The target was a lysozyme from Erwiniaceae, with the sequence: MNISERGIDFIKAQEKLRLTAEKNEAGVWTLGYGHTESVHEGDSVTSEQADVLLISDLNKCAGLLRQKLGVPVTQNQFDALCSILHSVGPGQRGVKAGLIELKSGQPSTLLMFLNQGCYAAAAEQFGSWIYAGNGVVKTLITRREREKNLFLRPL

The starting binder was a nanobody (VHH), with the sequence: EVQVVESGGGLVQPGGSLRLSCAASGFTSSFSRIIVGWYRQAPGNQHERVAIIGPSGSAEYPDSVKGRFTISRDNAKNTGYLQMNSLKSEDTAVYYCATYVILRPGEHDEYWGQGTQVTVSS

In silico complex, binder last:
Amino acid sequence: MNISERGIDFIKAQEKLRLTAEKNEAGVWTLGYGHTESVHEGDSVTSEQADVLLISDLNKCAGLLRQKLGVPVTQNQFDALCSILHSVGPGQRGVKAGLIELKSGQPSTLLMFLNQGCYAAAAEQFGSWIYAGNGVVKTLITRREREKNLFLRPL
Amino acid sequence: EVQVVESGGGLVQPGGSLRLSCAASGFTSSFSRIIVGWYRQAPGNQHERVAIIGPSGSAEYPDSVKGRFTISRDNAKNTGYLQMNSLKSEDTAVYYCATYVILRPGEHDEYWGQGTQVTVSS
């Protein structure tokens, strides 16, 4: 399963398009639609290049989800999971928490419940991912609620 | 100190009913914010989730027990319940209450009881 065109549009609506690199609320250089890999001050892209970067990033997210999901999901659920994975990142044992892996190396609570077939319990976990460097981020609260609603939306 | 204690197990004939209780104490969070799950394990098998209920009251069940088992909670008593009806010999197992305390971004603590035996015997 891959992210749908509607899922890509959903993510674009949540991300500010940055044609020139800017620091996000966590102090990380970002470009395009939340792209962070190899981004430096002064980097720039056209809107067409931003789309290519986003599609590349989302293909990586989709690949990780295909490897780590142990239960069936709807297209809406897959798109919502891609959106939060793109926003939060996969995580890395011993370094930082993410959707796939916490600092402990355990899966996130969201992924744990999801892989038990507990879709409602997993949906409740979107709202915990609202923090960045200086505490609670209001734009993340809104995005997590929209992602939860997409996850719960019937086909 | 967090404690989770199951009770209400026992021997019952096929078609019978049992109600399991999960008494919880020692949480720093309100019980109303705790996720409660019931799991079972028969000899030689892995743990199987048979019910889960979140803070919103949403409950979920696998097909093997749907329509026969009902999870509920009494937040005033810090207690979760599993009503088991129309019991079958296949329901014979040790039943565990699990509680999940949500901590920070994407993280939880788990607390499990010692289990209570349910035996369905003709």
């Amino acid at each position: 399963m891959n992210i749908s065109e509607r899922g890509i549009d959903f993510i674009k609506a949540q991300e500010k398009l940055r044609l020139t690199a800017e620091k996000n609320e966590a102090g990380v250089w970002t470009l395009g639609y939340g792209h962070t890999e190899s981004v430096h001050e002064g980097d720039s892209v056209t809107s067409e290049q931003a789309d290519v970067l986003l599609i590349s990033d989302l293909n990586k997210c989709a690949g990780l989800l295909r490897q780590k999901l142990g239960v069936p999901v709807t297209q809406n659920q897959f798109d919502a999971l891609c959106s939060i994975l793109h926003s939060v990142g996969p995580g890395q044992r011993g370094v930082k928490a993410g959707l796939i892996e916490l600092k402990s190396g355990q899966p996130s609570t969201l992924l744990m419940f999801l892989n038990q077939g507990c879709y409602a319990a997993a949906a409740e976990q979107f709202g915990s991912w609202i923090y960045a460097g200086n505490g609670v981020v209001k734009t993340l609260i809104t995005r997590r609620e929209r992602e939860k609603n997409l996850f719960l939306r019937p086909l | 100190e967090v404690q989770v204690v199951e009770s209400g197990g026992g021997l019952v004939q096929p078609g019978g009913s049992l109600r399991l209780s999960c008494a919880a104490s020692g949480f720093t969070s309100s019980f109303s914010r705790i996720i409660v799950g019931w799991y079972r394990q028969a000899p030689g098998n892995q743990h199987e989730r048979v019910a889960i209920i979140g803070p919103s009251g949403s409950a979920e069940y696998p097909d093997s027990v749907k329509g026969r088992f009902t999870i509920s909670r009494d937040n005033a008593k810090n207690t979760g319940y599993l009503q088991m009806n129309s019991l079958k010999s296949e329901d014979t197992a040790v039943y565990y209450c699990a509680t999940y305390v949500i901590l920070r971004p994407g993280e939880h603590d788990e607390y499990w009881g010692q289990g209570t035996q349910v035996t369905v015997s003709s």

The site comprised helical target residues, including Thr109, Met112, Phe113, Gln116, Tyr119 to Ala121 and Ser128, and loop residues such as Leu102, Cys118, Trp129 and Tyr131. The nanobody engaged it mainly through CDR2 and CDR3, with further contacts from CDR1 and the framework. Numbering is sequential along each chain. All structures and effects on binding described here were predicted computationally rather than measured. Each mutant was made from the working design, the best nanobody up to that point.

His108→Met changed a CDR3 residue that hydrogen-bonded to target Thr109 and lay against Thr109 and Met112. The mutant was predicted to bind far worse. No reliable complex was modelled, but methionine lacks histidine's polar nitrogens, so losing the side-chain hydrogen bond was a plausible cause.

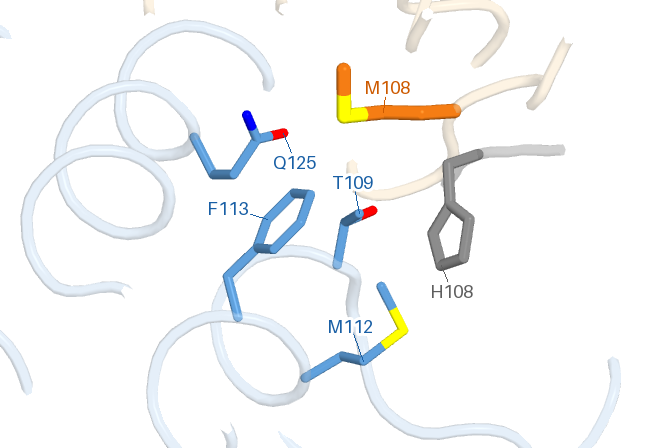
His108→Met near target Thr109 and Met112, with the old side chain gray, the new one orange and target residues blue. The close-ups each come from a single predicted structure, whose polar contacts are dashed; a bond that most other predictions lack is treated as absent in the text.

Gly106→Met added a side chain where the CDR3 backbone hydrogen-bonded to target Thr109 and Ser128. A large predicted loss followed. The binding mode became uncertain, possibly because the added bulk hindered the loop's close approach to the target.

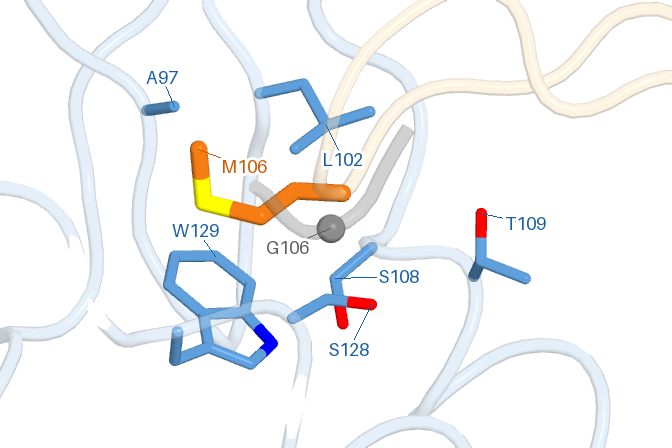
Gly106→Met near target Thr109, Ser128 and Trp129.

Glu60→Leu replaced a CDR2 residue that rested on target Cys118 to Ala120 and hydrogen-bonded to the backbone of Tyr119, Ala120 and Ala121. It was expected to reduce affinity greatly. The mutant could not be placed with confidence. A carboxylate suits exposed backbone amides, such as those at the start of a helix, and leucine probably left them unsatisfied.

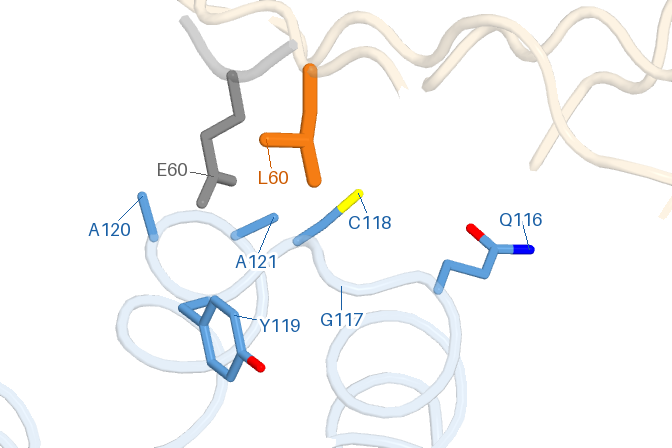
Glu60→Leu beside target Cys118, Tyr119, Ala120 and Ala121.

Gly54→Leu altered a CDR2 position with no consistent target contact. This mutant was predicted to bind far better and became the working design. Leu54 packed against target Ala120 and Ala121, whose small nonpolar side chains leave room for a larger partner. Covering them apparently outweighed the loss of a hydrogen bond between binder Ser56 and target Glu124.

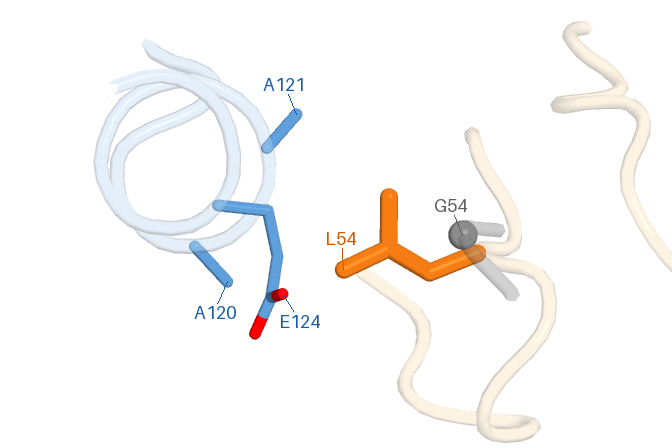
Gly54→Leu with target Ala120, Ala121 and Glu124.

Tyr100→Ala removed the CDR3 ring that lay against target Met112 and Phe113. The mutation was predicted to be strongly deleterious. No dependable pose emerged, and a methyl group was presumably too small to cover this hydrophobic patch.

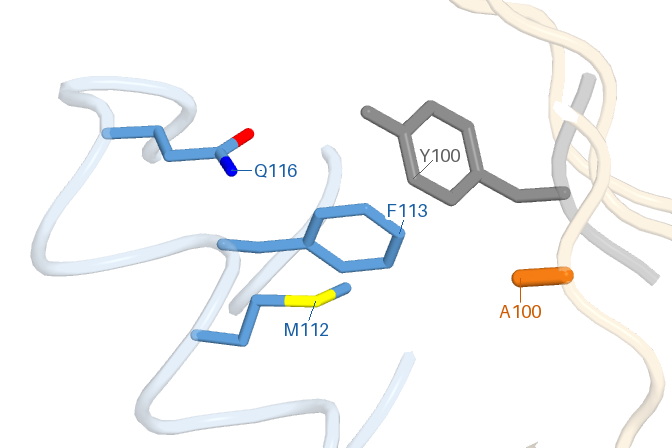
Tyr100→Ala with target Met112, Phe113 and Gln116.

Ser58→Ile/His108→Arg changed a CDR2 serine that grazed target Ala120 and the histidine that contacted target Thr109 and Met112. The pair was expected to enhance affinity and was carried forward. Ile58 remained peripheral. Arg108 preserved the packing and the side-chain hydrogen bond to Thr109 and also bonded to the backbone of target Pro107, although the backbone of binder residues 107 and 108 no longer bonded to Thr109. Arginine's long reach as a donor may have helped, but neither mutation was tested alone.

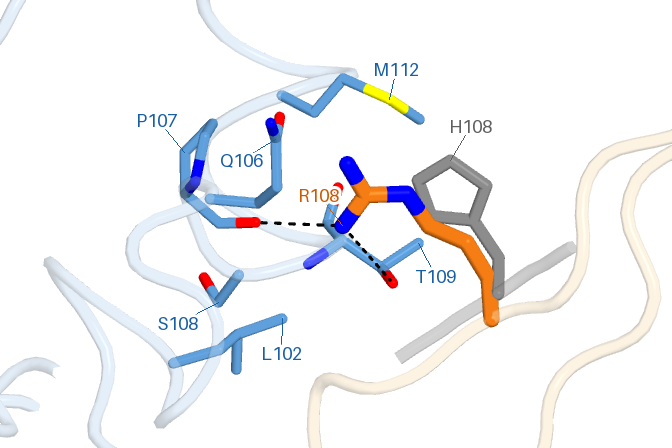
His108→Arg near target Pro107, Thr109 and Met112.

Pro105→Gly replaced a CDR3 proline that leaned on target Trp129. The result was a predicted gain, and the mutation joined the working design. Gly105 formed a backbone-to-backbone hydrogen bond with target Ser128, and binder Glu107 regained its backbone bond to target Thr109. Removing proline frees an amide and relaxes the chain, which likely let the loop settle against the target.

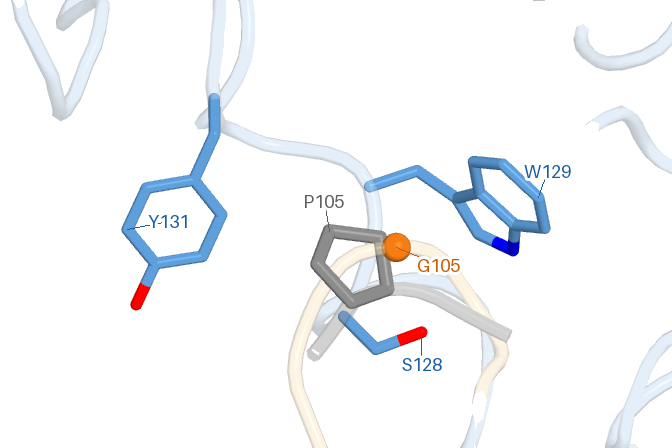
Pro105→Gly with target Ser128, Trp129 and Tyr131.

Ile102→Pro/Arg108→His altered a CDR3 isoleucine in marginal contact with target Thr109, Phe113 and Gln125, along with the arginine that engaged target Pro107, Thr109 and Met112. The mutant was expected to be a weaker binder. His108 resumed its original contacts without the bond to Pro107, and Pro102 only brushed Gln125. Either the missing bond or a proline-stiffened loop could have been responsible.

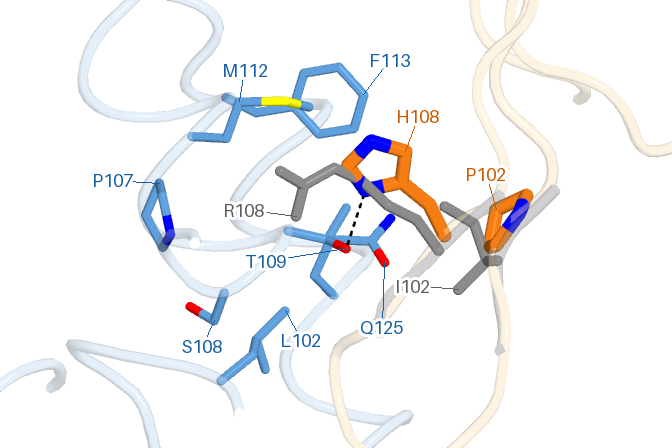
Ile102→Pro/Arg108→His near target Pro107, Thr109, Met112 and Gln125.

Arg104→Ser/Gly106→Leu replaced a CDR3 arginine resting on target Tyr131 and the glycine bonded to target Thr109 and Ser128. The combination was predicted to bind worse. Ser104 made no lasting contact, while Leu106 packed against Ser128 and Trp129, and the backbone hydrogen bonds of binder residues 105 to 107 disappeared. CDR2 gained contacts with target Glu124 as binder Leu54 left target Ala120. As with methionine, bulk at position 106 probably displaced the loop, although the loss of Arg104 may have contributed.

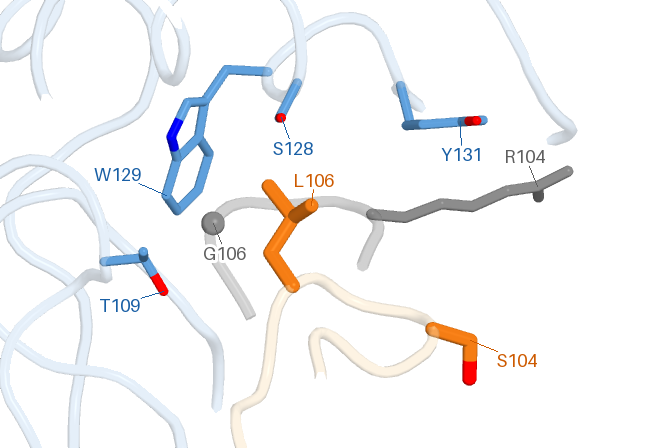
Arg104→Ser/Gly106→Leu with target Thr109, Ser128, Trp129 and Tyr131.

Gly105→Leu changed the glycine whose backbone bonded to target Ser128. It was predicted to be neutral, and glycine was retained. Leu105 kept that bond and added packing against target Trp129. This suggested that the earlier gain at this position came from removing proline more than from any need for glycine.

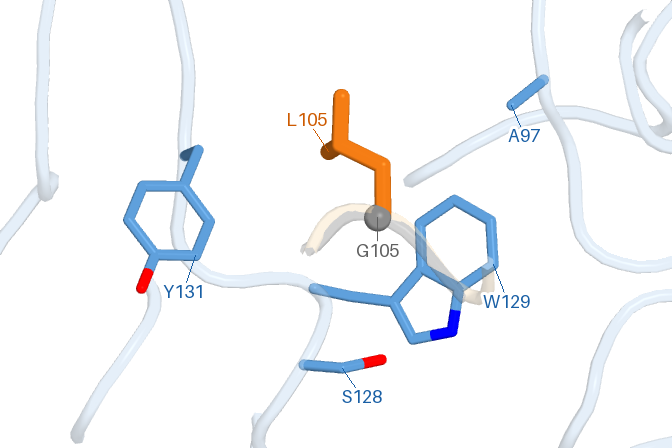
Gly105→Leu near target Ser128, Trp129 and Tyr131.

Tyr100→Ser put a small polar residue in place of the ring covering target Met112 and Phe113. The mutant was expected to be a much weaker binder. Ser100 had no persistent contact with the target, consistent with a need for nonpolar bulk that a hydroxyl alone could not meet.

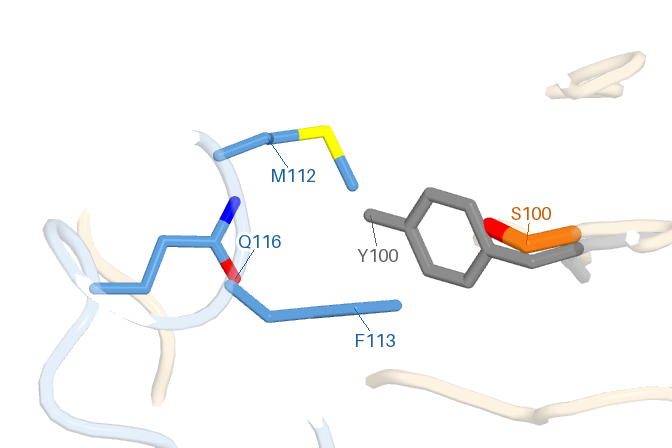
Tyr100→Ser with target Met112, Phe113 and Gln116.

Glu60→Ile/Tyr100→Met replaced both the glutamate bonded to the target backbone at Tyr119 to Ala121 and the tyrosine on target Met112 and Phe113. The predicted loss was large. Met100 still contacted both of the tyrosine's partners, whereas Ile60 lay against target Cys118 and Ala121 without hydrogen bonding. Binder Tyr39 and Ile52 lost contact with target Gln116 and Cys118, respectively, and new packing elsewhere did not compensate. Given the result for Glu60→Leu, the missing carboxylate was a likely contributor, though its share could not be separated.

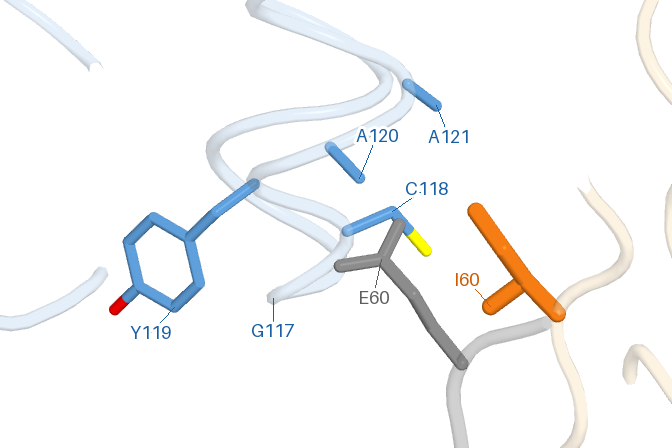
Glu60→Ile beside target Cys118, Tyr119, Ala120 and Ala121.

Tyr100→Lys exchanged the ring on target Met112 and Phe113 for a flexible, charged chain. It was expected to reduce affinity. Lys100 reached Met112 but not Phe113, binder Tyr39 lost its hold on target Gln116, and CDR2 packing shifted toward target Glu124. Lysine's aliphatic stem may have replaced part of the ring's surface, which would fit a milder loss than with alanine or serine.

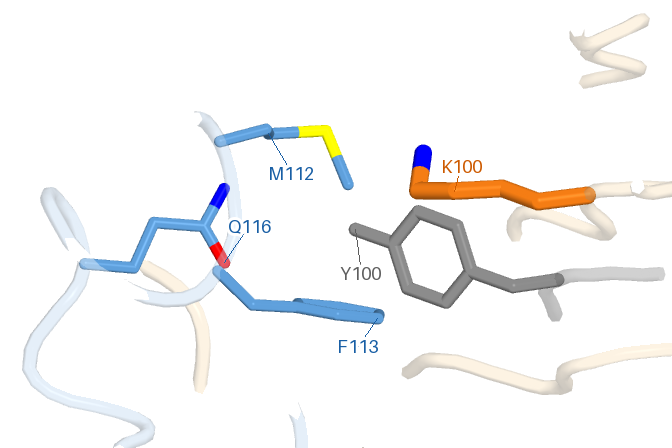
Tyr100→Lys with target Met112, Phe113 and Gln116.

Gly105→Met placed a long side chain on the residue that paired with the backbone of target Ser128. Predicted binding was essentially unchanged, and the mutation was not adopted. Met105 maintained the bond and lay against target Trp129 and Tyr131. The contacts did not explain why this extra packing brought no benefit.

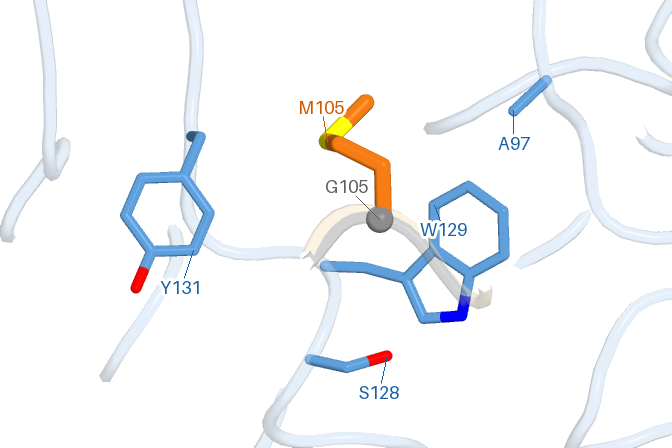
Gly105→Met near target Ser128, Trp129 and Tyr131.

Glu110→Gln removed the charge from a CDR3 residue that only skimmed target Met112. The change was predicted to be neutral, leaving the working design as it was. Gln110 made the same faint contact, suggesting that this peripheral charge mattered little.

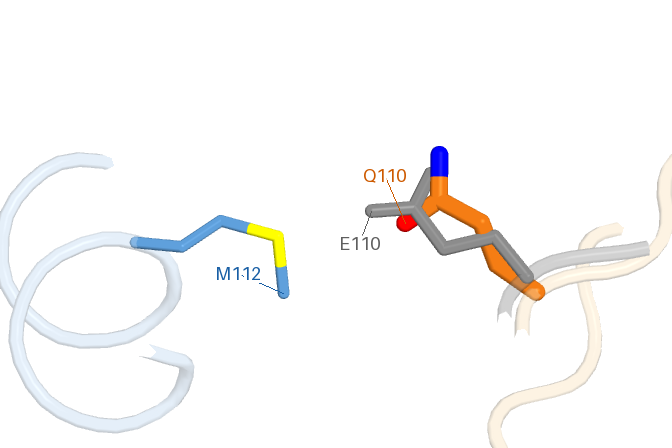
Glu110→Gln beside target Met112.

Ile58→Leu/Gly105→Arg altered the isoleucine at the fringe of target Ala120 and the glycine bonded to target Ser128. The mutant was expected to bind about as well as the working design and was not kept. Leu58 packed against Ala120. Arg105 retained the Ser128 bond, contacted target Trp129 and bonded to the backbone of target Gly133, while binder Glu107 lost its backbone bond to target Thr109. These changes may have offset one another.

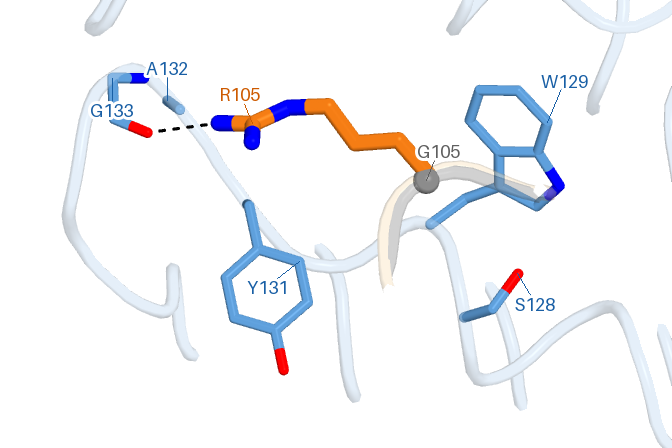
Gly105→Arg near target Ser128, Trp129 and Gly133.

The best design overall carried Gly54→Leu/Ser58→Ile/Pro105→Gly/His108→Arg. Its interface was modelled with confidence, and it was predicted to bind far better than the starting nanobody.

Its sequence was: EVQVVESGGGLVQPGGSLRLSCAASGFTSSFSRIIVGWYRQAPGNQHERVAIILPSGIAEYPDSVKGRFTISRDNAKNTGYLQMNSLKSEDTAVYYCATYVILRGGERDEYWGQGTQVTVSS

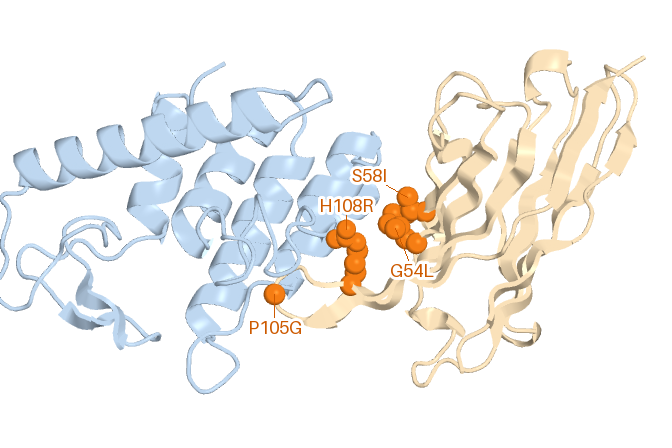
The whole final complex, with the target pale blue, the binder pale orange and side chains that differ from the start as orange spheres.

The predictions favored a binder that covered the target's nonpolar patches while satisfying its exposed backbone. In CDR2, this meant leucine at position 54 over target Ala120 and Ala121, and glutamate at 60 facing the target backbone from Tyr119 to Ala121. Target Met112 and Phe113 were best served by the large aromatic side chain of binder Tyr100. Binder Ile35 and Ile52 also packed against Phe113, and framework Tyr39 and Arg49 hydrogen-bonded to target Gln116, but these positions were not varied.

Further along CDR3, the predictions favored a backbone lying close to target Thr109 and Ser128, with glycine at 106 and a hydrogen-bonding side chain at 108, possibly arginine in preference to histidine. Position 105 accepted small and large replacements for proline, and conservative changes at 58 and 110 appeared to matter little. The features to avoid were proline at 105, bulk at 106, small or charged residues at 100, and nonpolar replacements at 60 or 108.